# Interface edits in a nanobody designed against Cmr5

Target, the bacterial CRISPR type III-B/RAMP module-associated protein Cmr5: MRGANIHLKNSLDKISEKTNPDYRNSIKESISAVECVAKKISDNKNDSLGGALDKIKGKTKIHPALERGFKQIYGYTSDSDGIRHALEAETNCDFEDAKFMLVSCSAFINYLVSKANKANIILDK

Starting nanobody (VHH): QVQLQESGGGLVQAGGSLRLSCAASGNSFFPNLMGWYRQAPGKEREFVAAILRTGISAYADSVKGRFTISRDNAKNTVYLQMNSLKPEDTAVYYCASLLGDYWGQGTQVTVSS

In silico complex, binder last:
Amino acid sequence: MRGANIHLKNSLDKISEKTNPDYRNSIKESISAVECVAKKISDNKNDSLGGALDKIKGKTKIHPALERGFKQIYGYTSDSDGIRHALEAETNCDFEDAKFMLVSCSAFINYLVSKANKANIILDK
Amino acid sequence: QVQLQESGGGLVQAGGSLRLSCAASGNSFFPNLMGWYRQAPGKEREFVAAILRTGISAYADSVKGRFTISRDNAKNTVYLQMNSLKPEDTAVYYCASLLGDYWGQGTQVTVSS
Repeated sequence: MRGANIHLKNSLDKISEKTNPDYRNSIKESISAVECVAKKISDNKNDSLGGALDKIKGKTKIHPALERGFKQIYGYTSDSDGIRHALEAETNCDFEDAKFMLVSCSAFINYLVSKANKANIILDK
Repeated sequence: QVQLQESGGGLVQAGGSLRLSCAASGNSFFPNLMGWYRQAPGKEREFVAAILRTGISAYADSVKGRFTISRDNAKNTVYLQMNSLKPEDTAVYYCASLLGDYWGQGTQVTVSS
């Protein structure tokens, strides 16, 4: 969890800069925080979030449409369809984009941790 | 909606300390991202500090090392501990959720030299 907290702090720092806020890198840090948590849950090194959701699904149900939505929004992936990749090409991210992603990723991390705990998945504690 | 009430402002000498509190209403969902902003007379409102539910926080450069933001999730309360106060810290301090989506009424902090 320390890695995820470092990324969330970096994201918050970047959105909070008075003179030169870095919204694009704030969003990247927010997504990286999710990736850190997903790696601790997942057995799949090539798809940390997908693997994490698969382990959680073994103990509880997640609707396939919701699972796809999670992957599109929060996934740290190299393919061209992910938000991280799309934002690397985007020339204008604004404060609202960065705020949405920071708050959303922070909440999603809480979701993953809670679901993993209910599934009796040990998260290095 | 979230309703926010600030308290703890007042008059203090330079070098002194104050602790501000911000309570969310008891039945409101306690927001994940909370913060403090301030506005001096004739100036634009500026960011002071922000904190996530987890305790992760960020600060404006002008207050780093002097101010500490904290929260008590069980009490739906956010705090701003202000140490080593300077006359330039004089302002109305506003508690805010989601970095400015919801605001309190403000509490006056006056730092005399």

The site is largely helical and is formed by two stretches of the target, N5 to K18 and F95 to N110. It offers nonpolar side chains, including L8, L12, I15, F95 and V103, interspersed with polar and charged ones. Residues are numbered sequentially along each chain, without an antibody numbering scheme.

In the starting design, the binder's CDR2 lies along the first stretch, while CDR1 and CDR3 mainly meet the second. Binder N32 hydrogen-bonds to target S106, and binder D101 forms a salt bridge with target K99. From the framework, E46 pairs with target K18, F47 rests against target S16, and D61 lies near the like-charged target E17.

All structures and outcomes here are computed rather than measured, and real binding may differ. Each candidate is made from, and compared with, the best design so far, called the baseline. Edits always refer to binder residues.

## 1. S57R/L99A

With S57R/L99A, predicted binding is much weaker. In the baseline, CDR2 residue S57 makes a backbone hydrogen bond to target K9, and CDR3 residue L99 lies against target I15 and F95. The candidate cannot be placed reliably, so its contacts are unknown. Arginine brings bulk and positive charge near a target lysine, while alanine removes most of a hydrophobic side chain. Either could be responsible, and the starting design remains the baseline.

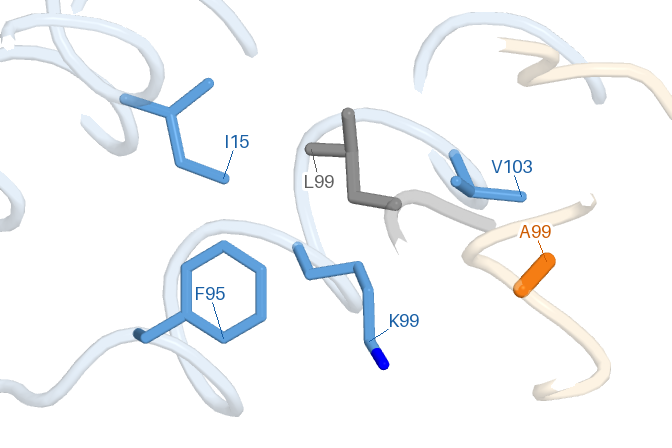
L99A, laid onto the earlier design's pose, near target I15, F95, K99 and V103, with the old side chain in gray, the new one in orange and target residues in blue. Only one of the repeated predictions is pictured each time, with dashes for its possible hydrogen bonds; a bond that most other predictions lack is treated as absent in the text.

## 2. L33Y/S57E

The L33Y/S57E pair is strongly disfavored by the calculation. Binder L33, in CDR1, normally touches target V103, and a longer, polar-tipped tyrosine may not fit that spot. Glutamate at binder position 57 might seem a natural partner for target K9, but the existing bond there uses the backbone and needs no charge. No dependable pose emerges to test either idea, and both edits are dropped.

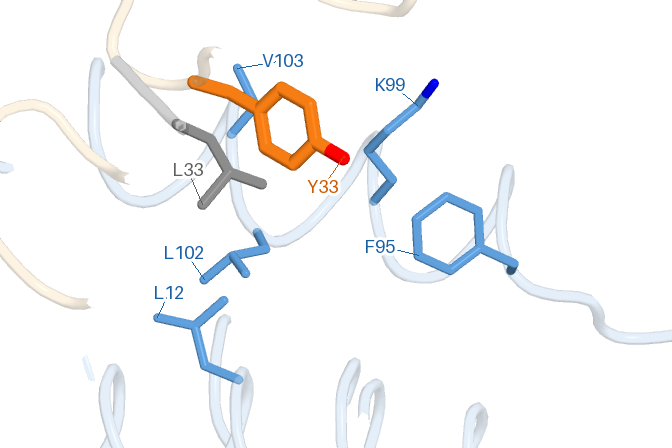
L33Y with target L12, F95, K99, L102 and V103.

## 3. A50R/S57Q

Predicted affinity is far lower for A50R/S57Q, whose position on the target is left uncertain. Binder A50, in CDR2, sits against target L12 in the baseline. An alanine close enough to touch a leucine probably leaves little room for a long, charged arginine. Glutamine also enlarges binder S57, beside target K9, so the loss cannot be assigned to one edit. The baseline is unchanged.

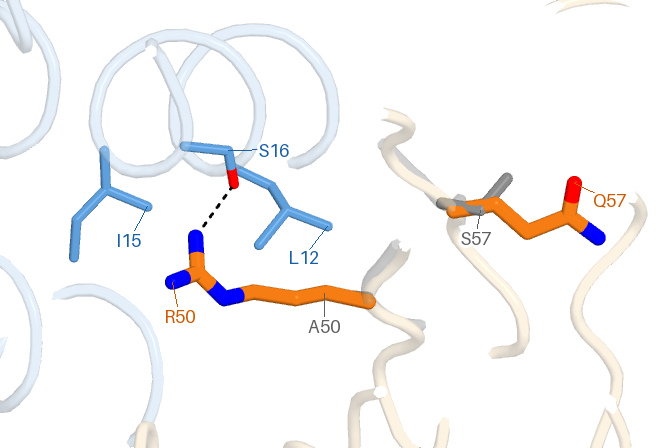
A50R and S57Q with target L12, I15 and S16.

## 4. A58L/L98Q

A58L/L98Q is predicted to impair binding. In the baseline, CDR2 residue A58 meets target L12 and D13, while CDR3 residue L98 touches target V103 and bonds through its backbone to target K99. Leucine at 58 may crowd the helix, and glutamine at 98 makes a nonpolar contact more polar. These explanations are tentative because the modelled pose is unreliable. Neither edit is kept.

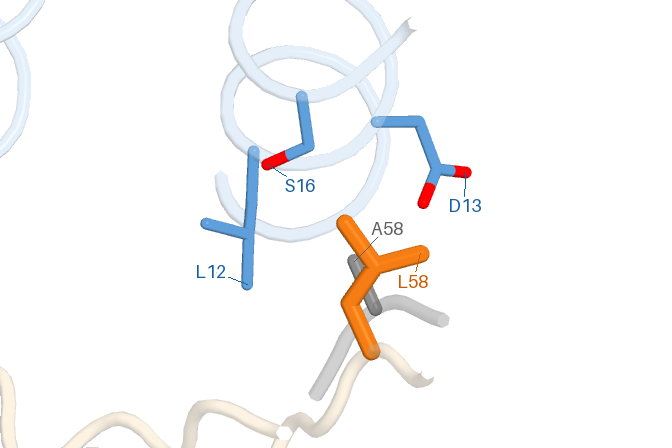
A58L with target L12, D13 and S16.

## 5. I56L/L98F

The calculation strongly disfavors I56L/L98F and finds no convincing arrangement of the complex. Binder I56, in CDR2, originally nestles among target N5, L8 and K9. Leucine has the same size but branches farther from the backbone, and phenylalanine at binder position 98 puts a rigid ring where leucine meets target V103. Both edits preserve hydrophobic character, which suggests a problem of shape at one or both positions. The baseline stands.

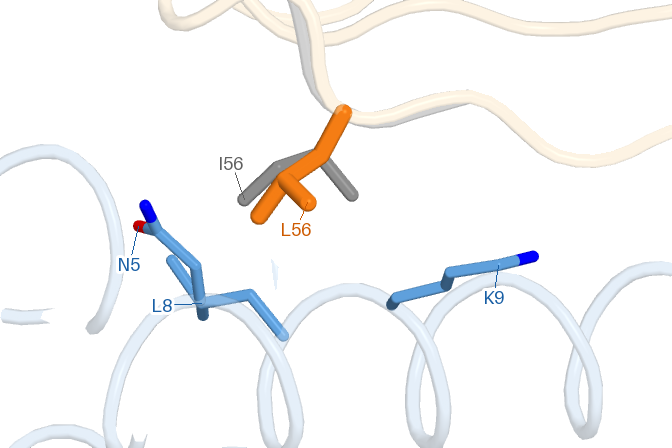
I56L, superimposed on the earlier design's pose, with target N5, L8 and K9.

## 6. A58Y/L99W

Predicted binding is much weaker with A58Y/L99W. Tyrosine replaces the small binder side chain facing target L12 and D13, and tryptophan replaces the leucine facing target I15 and F95. Large rings can bury more surface, but only where there is space for them. Crowding is a plausible cause, although the pose is too uncertain to locate any clash. The candidate is discarded.

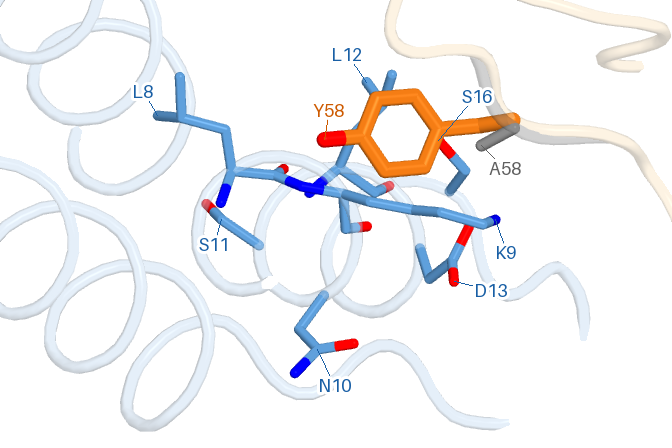
A58Y, overlaid on the earlier design's pose, with target residues including K9, L12, D13 and S16.

## 7. I56V

On its own, I56V is predicted to improve binding. Valine touches target N5, L8 and K9, just as isoleucine does, so the contacts do not explain the gain. It keeps the branch next to the backbone while shedding one carbon, which may let CDR2 settle more comfortably against the helix. I56V is carried into the new baseline.

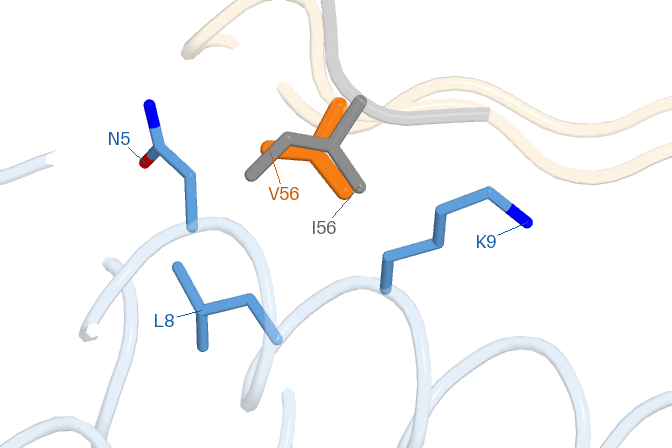
I56V with target N5, L8 and K9.

## 8. S57F/A58L

For S57F/A58L, predicted affinity is much lower. In the current baseline, binder S57 only grazes target K9 and L12, and binder A58 lies against target L12 and D13. The edits place bulky nonpolar side chains at adjacent positions, and no trustworthy pose results. One reading is that this part of CDR2 runs too close to the helix to accept so much volume. Both are rejected.

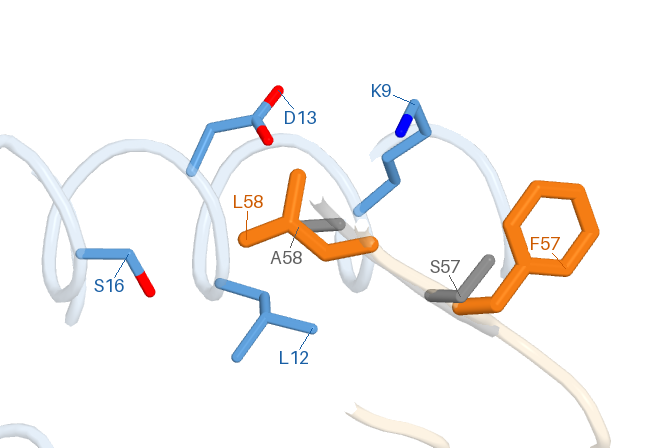
S57F and A58L with target K9, L12, D13 and S16.

## 9. T54Q/A58S

Predicted binding is stronger with T54Q/A58S. Binder T54, in CDR2, makes only glancing contact with target S106 and N110. The longer glutamine, whose amide can both donate and accept hydrogen bonds, reaches the side chains of both and the backbone of target S106.

At binder position 58, serine preserves alanine's contacts with target L12 and D13 and adds a hydrogen bond to D13, with little extra volume. The backbone bond from binder S57 to target K9 also returns. Both edits supply plausible polar interactions, but their shares of the gain cannot be separated. They enter the baseline together.

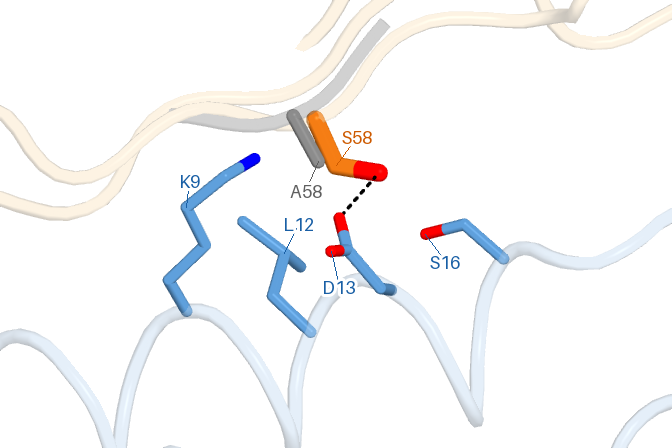
A58S with target K9, L12, D13 and S16.

## 10. L98N

L98N leaves predicted binding essentially unchanged. The backbone hydrogen bond from binder L98 to target K99 is lost, and asparagine only brushes target K99 and V103. Elsewhere, binder Q54 gains contact with target L8. Either these changes offset each other or position 98 contributes little in this design. The edit is not adopted here.

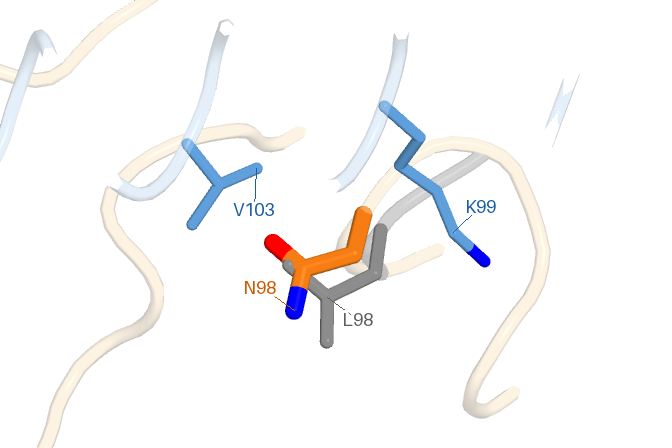
L98N with target K99 and V103.

## 11. L33M/L99K

L33M/L99K is predicted to impair binding severely. Methionine at binder position 33 keeps leucine's contact with target V103 and extends to target I15 and K99. The new binder lysine at 99 stays against target F95 and hydrogen-bonds to target Y23, but gives up target I15.

Farther away, binder L52 gains contact with target L12, binder Q54 loses its bonds to target N110 and the S106 backbone, and binder V56 leaves target N5. The new contacts thus come with a disturbed CDR2. A charge on the nonpolar patch is a plausible cause, though the methionine may contribute. The baseline is retained.

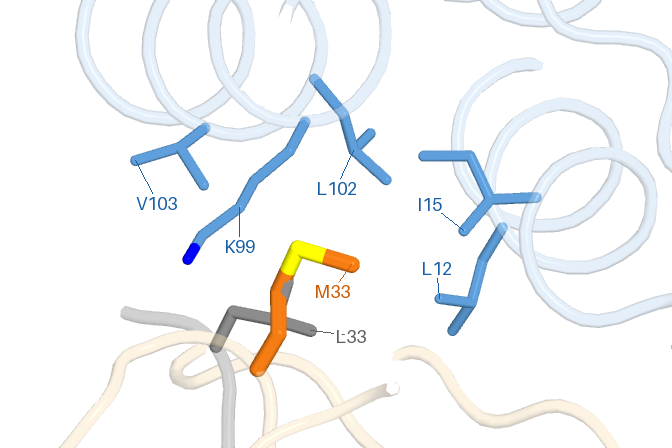
L33M with target L12, I15, K99, L102 and V103.

## 12. R53I/L98N

R53I/L98N is favored by the calculation. Binder R53, in CDR2, skims target N110, and isoleucine is similarly peripheral, lightly touching target S106 and N110. Asparagine at binder position 98 again gives up the backbone bond to target K99. Binder L33 gains contact with target L12, and binder Q54 with target L8.

Because L98N alone is neutral on the same baseline, the gain probably comes from R53I or from the combination. The slight contacts at 53 do not explain it, although replacing a flexible, charged residue might help the loop seat itself. Both edits are carried forward.

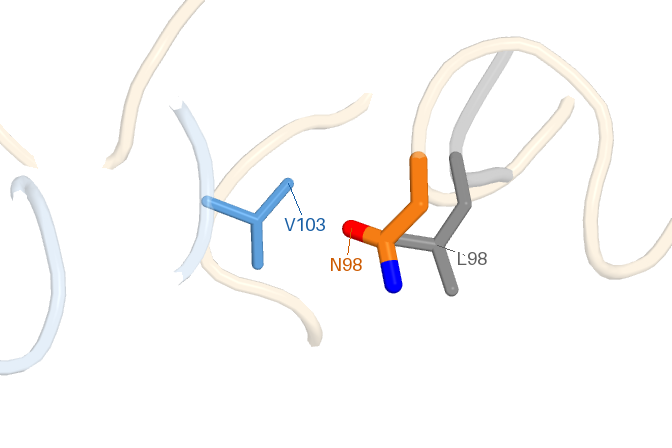
L98N with target V103.

## 13. S57A

Predicted affinity is about the same with S57A. The hydrogen bond to target K9 persists, as expected for a bond made by the binder's backbone, so the serine hydroxyl appears dispensable. Given the earlier candidates with larger residues here, small size may be what matters, although each of those carries a second edit. The baseline keeps serine.

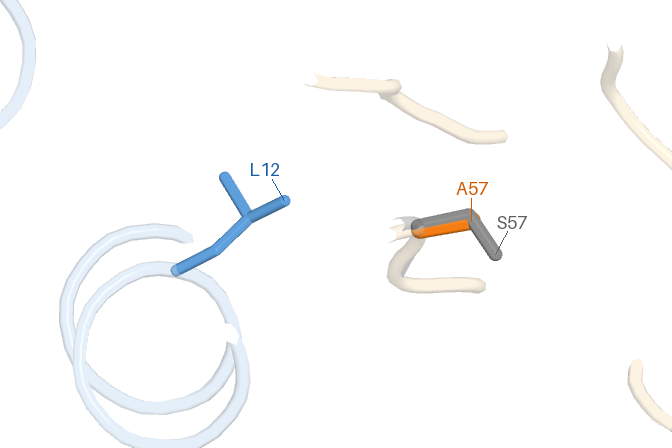
S57A with target L12.

## 14. I53L/L99R

With I53L/L99R, predicted binding falls sharply. Leucine at binder position 53 makes the same faint contacts with target S106 and N110 as isoleucine. Arginine at 99 remains against target F95 but trades nonpolar contact with target I15 for a hydrogen bond to that residue's backbone. Binder L33 loses target L12, while binder L52 gains it and binder N32 reaches target V103.

As in the lysine candidate, a new hydrogen bond at 99 accompanies a poorer result. This suggests that the patch prefers a nonpolar partner, though I53L is not tested separately. Neither edit is retained.

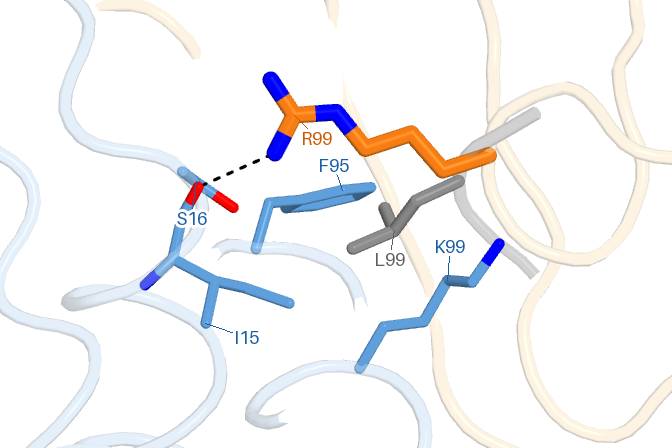
L99R with target I15, S16, F95 and K99.

## 15. L52A/D101G

Predicted affinity drops steeply for L52A/D101G. Binder L52, in CDR2, spans target L8 and L102, linking the two stretches of the site, whereas alanine makes no persistent contact. Glycine at 101, in CDR3, abolishes the salt bridge with target K99. Binder N32 also loses its hydrogen bond to target S106, although binder L33 picks up target L102. Hydrophobic packing and charge pairing are removed together, so their individual costs are unknown. The baseline keeps both original residues.

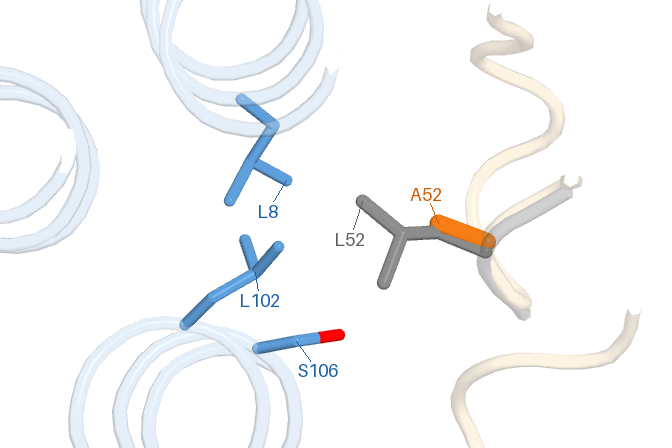
L52A with target L8, L102 and S106.

## 16. N32Q/L99F

N32Q/L99F makes little difference to predicted binding. Glutamine at binder position 32 preserves asparagine's hydrogen bond to target S106 and its contact with target A107, and adds target V103. Phenylalanine at 99 still covers target I15 and F95 and also touches target K99. Meanwhile, binder L33 loses target V103. Each edit preserves the original chemistry, and the contacts seem to be redistributed without net benefit. The baseline does not change.

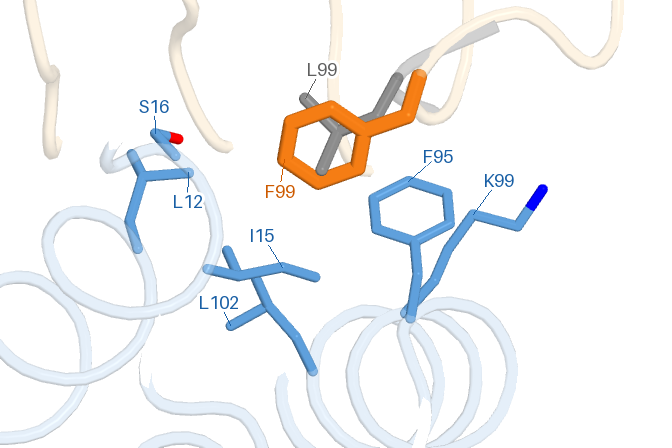
L99F with target L12, I15, S16, F95, K99 and L102.

## 17. S28T

The calculation is essentially indifferent to S28T. Neither serine nor threonine at this CDR1 position makes lasting contact with the target, so the added methyl group has no evident partner. The edit is not carried forward.

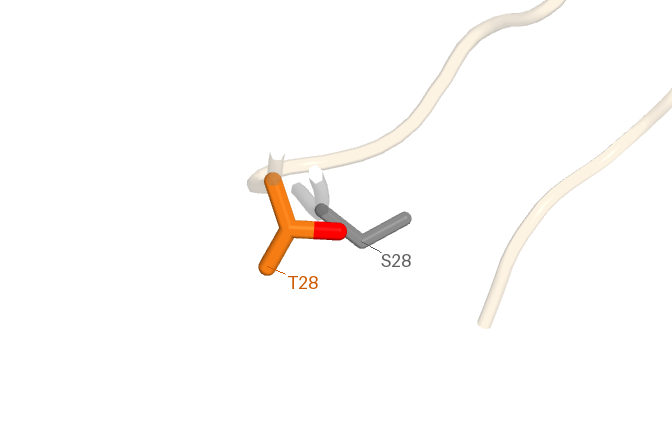
S28T, with no target residue close enough to be drawn.

## 18. S57A/L99F

Predicted binding with S57A/L99F is comparable to that of the baseline. Binder A57 keeps the backbone bond to target K9, and binder F99 again adds target K99 to its contacts with target I15 and F95. This time binder L33 loses target L12. Since S57A is neutral alone, phenylalanine appears to be an acceptable substitute for leucine, perhaps gaining contact at its neighbor's expense. Neither edit is adopted.

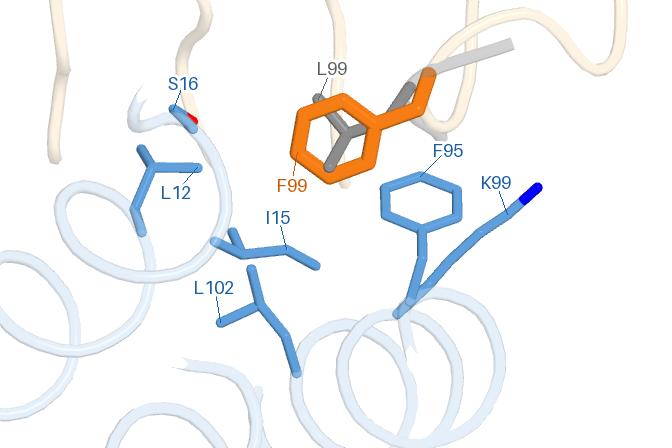
L99F with target L12, I15, S16, F95, K99 and L102.

## 19. S58L

Predicted binding is weaker with S58L. Leucine still touches target L12 and D13 but cannot make serine's hydrogen bond to D13. Binder E46 also loses its salt bridge with target K18, and binder F47 separates from target S16. These losses suggest that the larger side chain pushes the neighboring framework away from the target, consistent with the earlier candidates bearing leucine or tyrosine here. Serine stays.

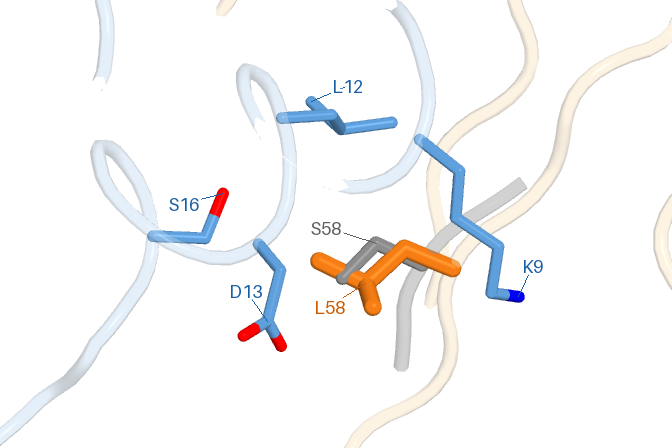
S58L with target K9, L12, D13 and S16.

## The resulting design and the target's preferences

The best design overall is candidate 12, which carries R53I/T54Q/I56V/A58S/L98N. Its predicted binding is much stronger than that of the starting nanobody, and its interface is modelled with confidence.

Final nanobody: QVQLQESGGGLVQAGGSLRLSCAASGNSFFPNLMGWYRQAPGKEREFVAAILIQGVSSYADSVKGRFTISRDNAKNTVYLQMNSLKPEDTAVYYCASNLGDYWGQGTQVTVSS

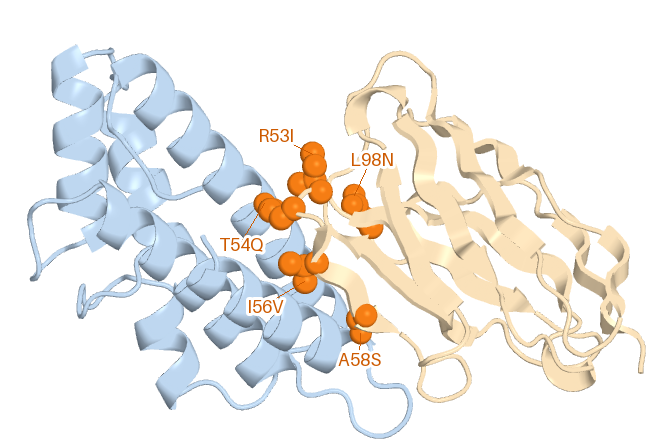
The final complex, with the target in pale blue, the binder in pale orange and side chains that differ from the start as orange spheres.

The predictions favor closely fitted nonpolar side chains over the hydrophobic part of the site. Binder L33 and A50 cover target L12, with L33 also reaching target V103, and binder L52 spans target L8 and L102. Valine is preferred to isoleucine at binder position 56, against target N5, L8 and K9. Leucine or phenylalanine suits binder position 99, against target I15 and F95.

Around this core, the favored design pairs polar groups with specific partners. Binder Q54 bonds to target S106 and N110, an amide at binder position 32 to target S106, and binder S58 to target D13. Binder E46 and D101 form salt bridges with target K18 and K99, respectively. Serine or alanine serves at binder position 57, which bonds through its backbone. Binder positions 53 and 98 are peripheral, with isoleucine and asparagine favored as a pair.

The calculation argues most directly against bulk at binder position 58. From paired edits, and so with less certainty, it also disfavors large residues at 50 and 57, aromatic rings at 33 and 98, alanine, tryptophan or a positive charge at 99, and trimming L52 and D101 together. Overall, the predictions favor a binder that stays compact along the target helix, keeps its hydrophobic contacts uncharged, and adds hydrogen bonds without displacing neighboring contacts.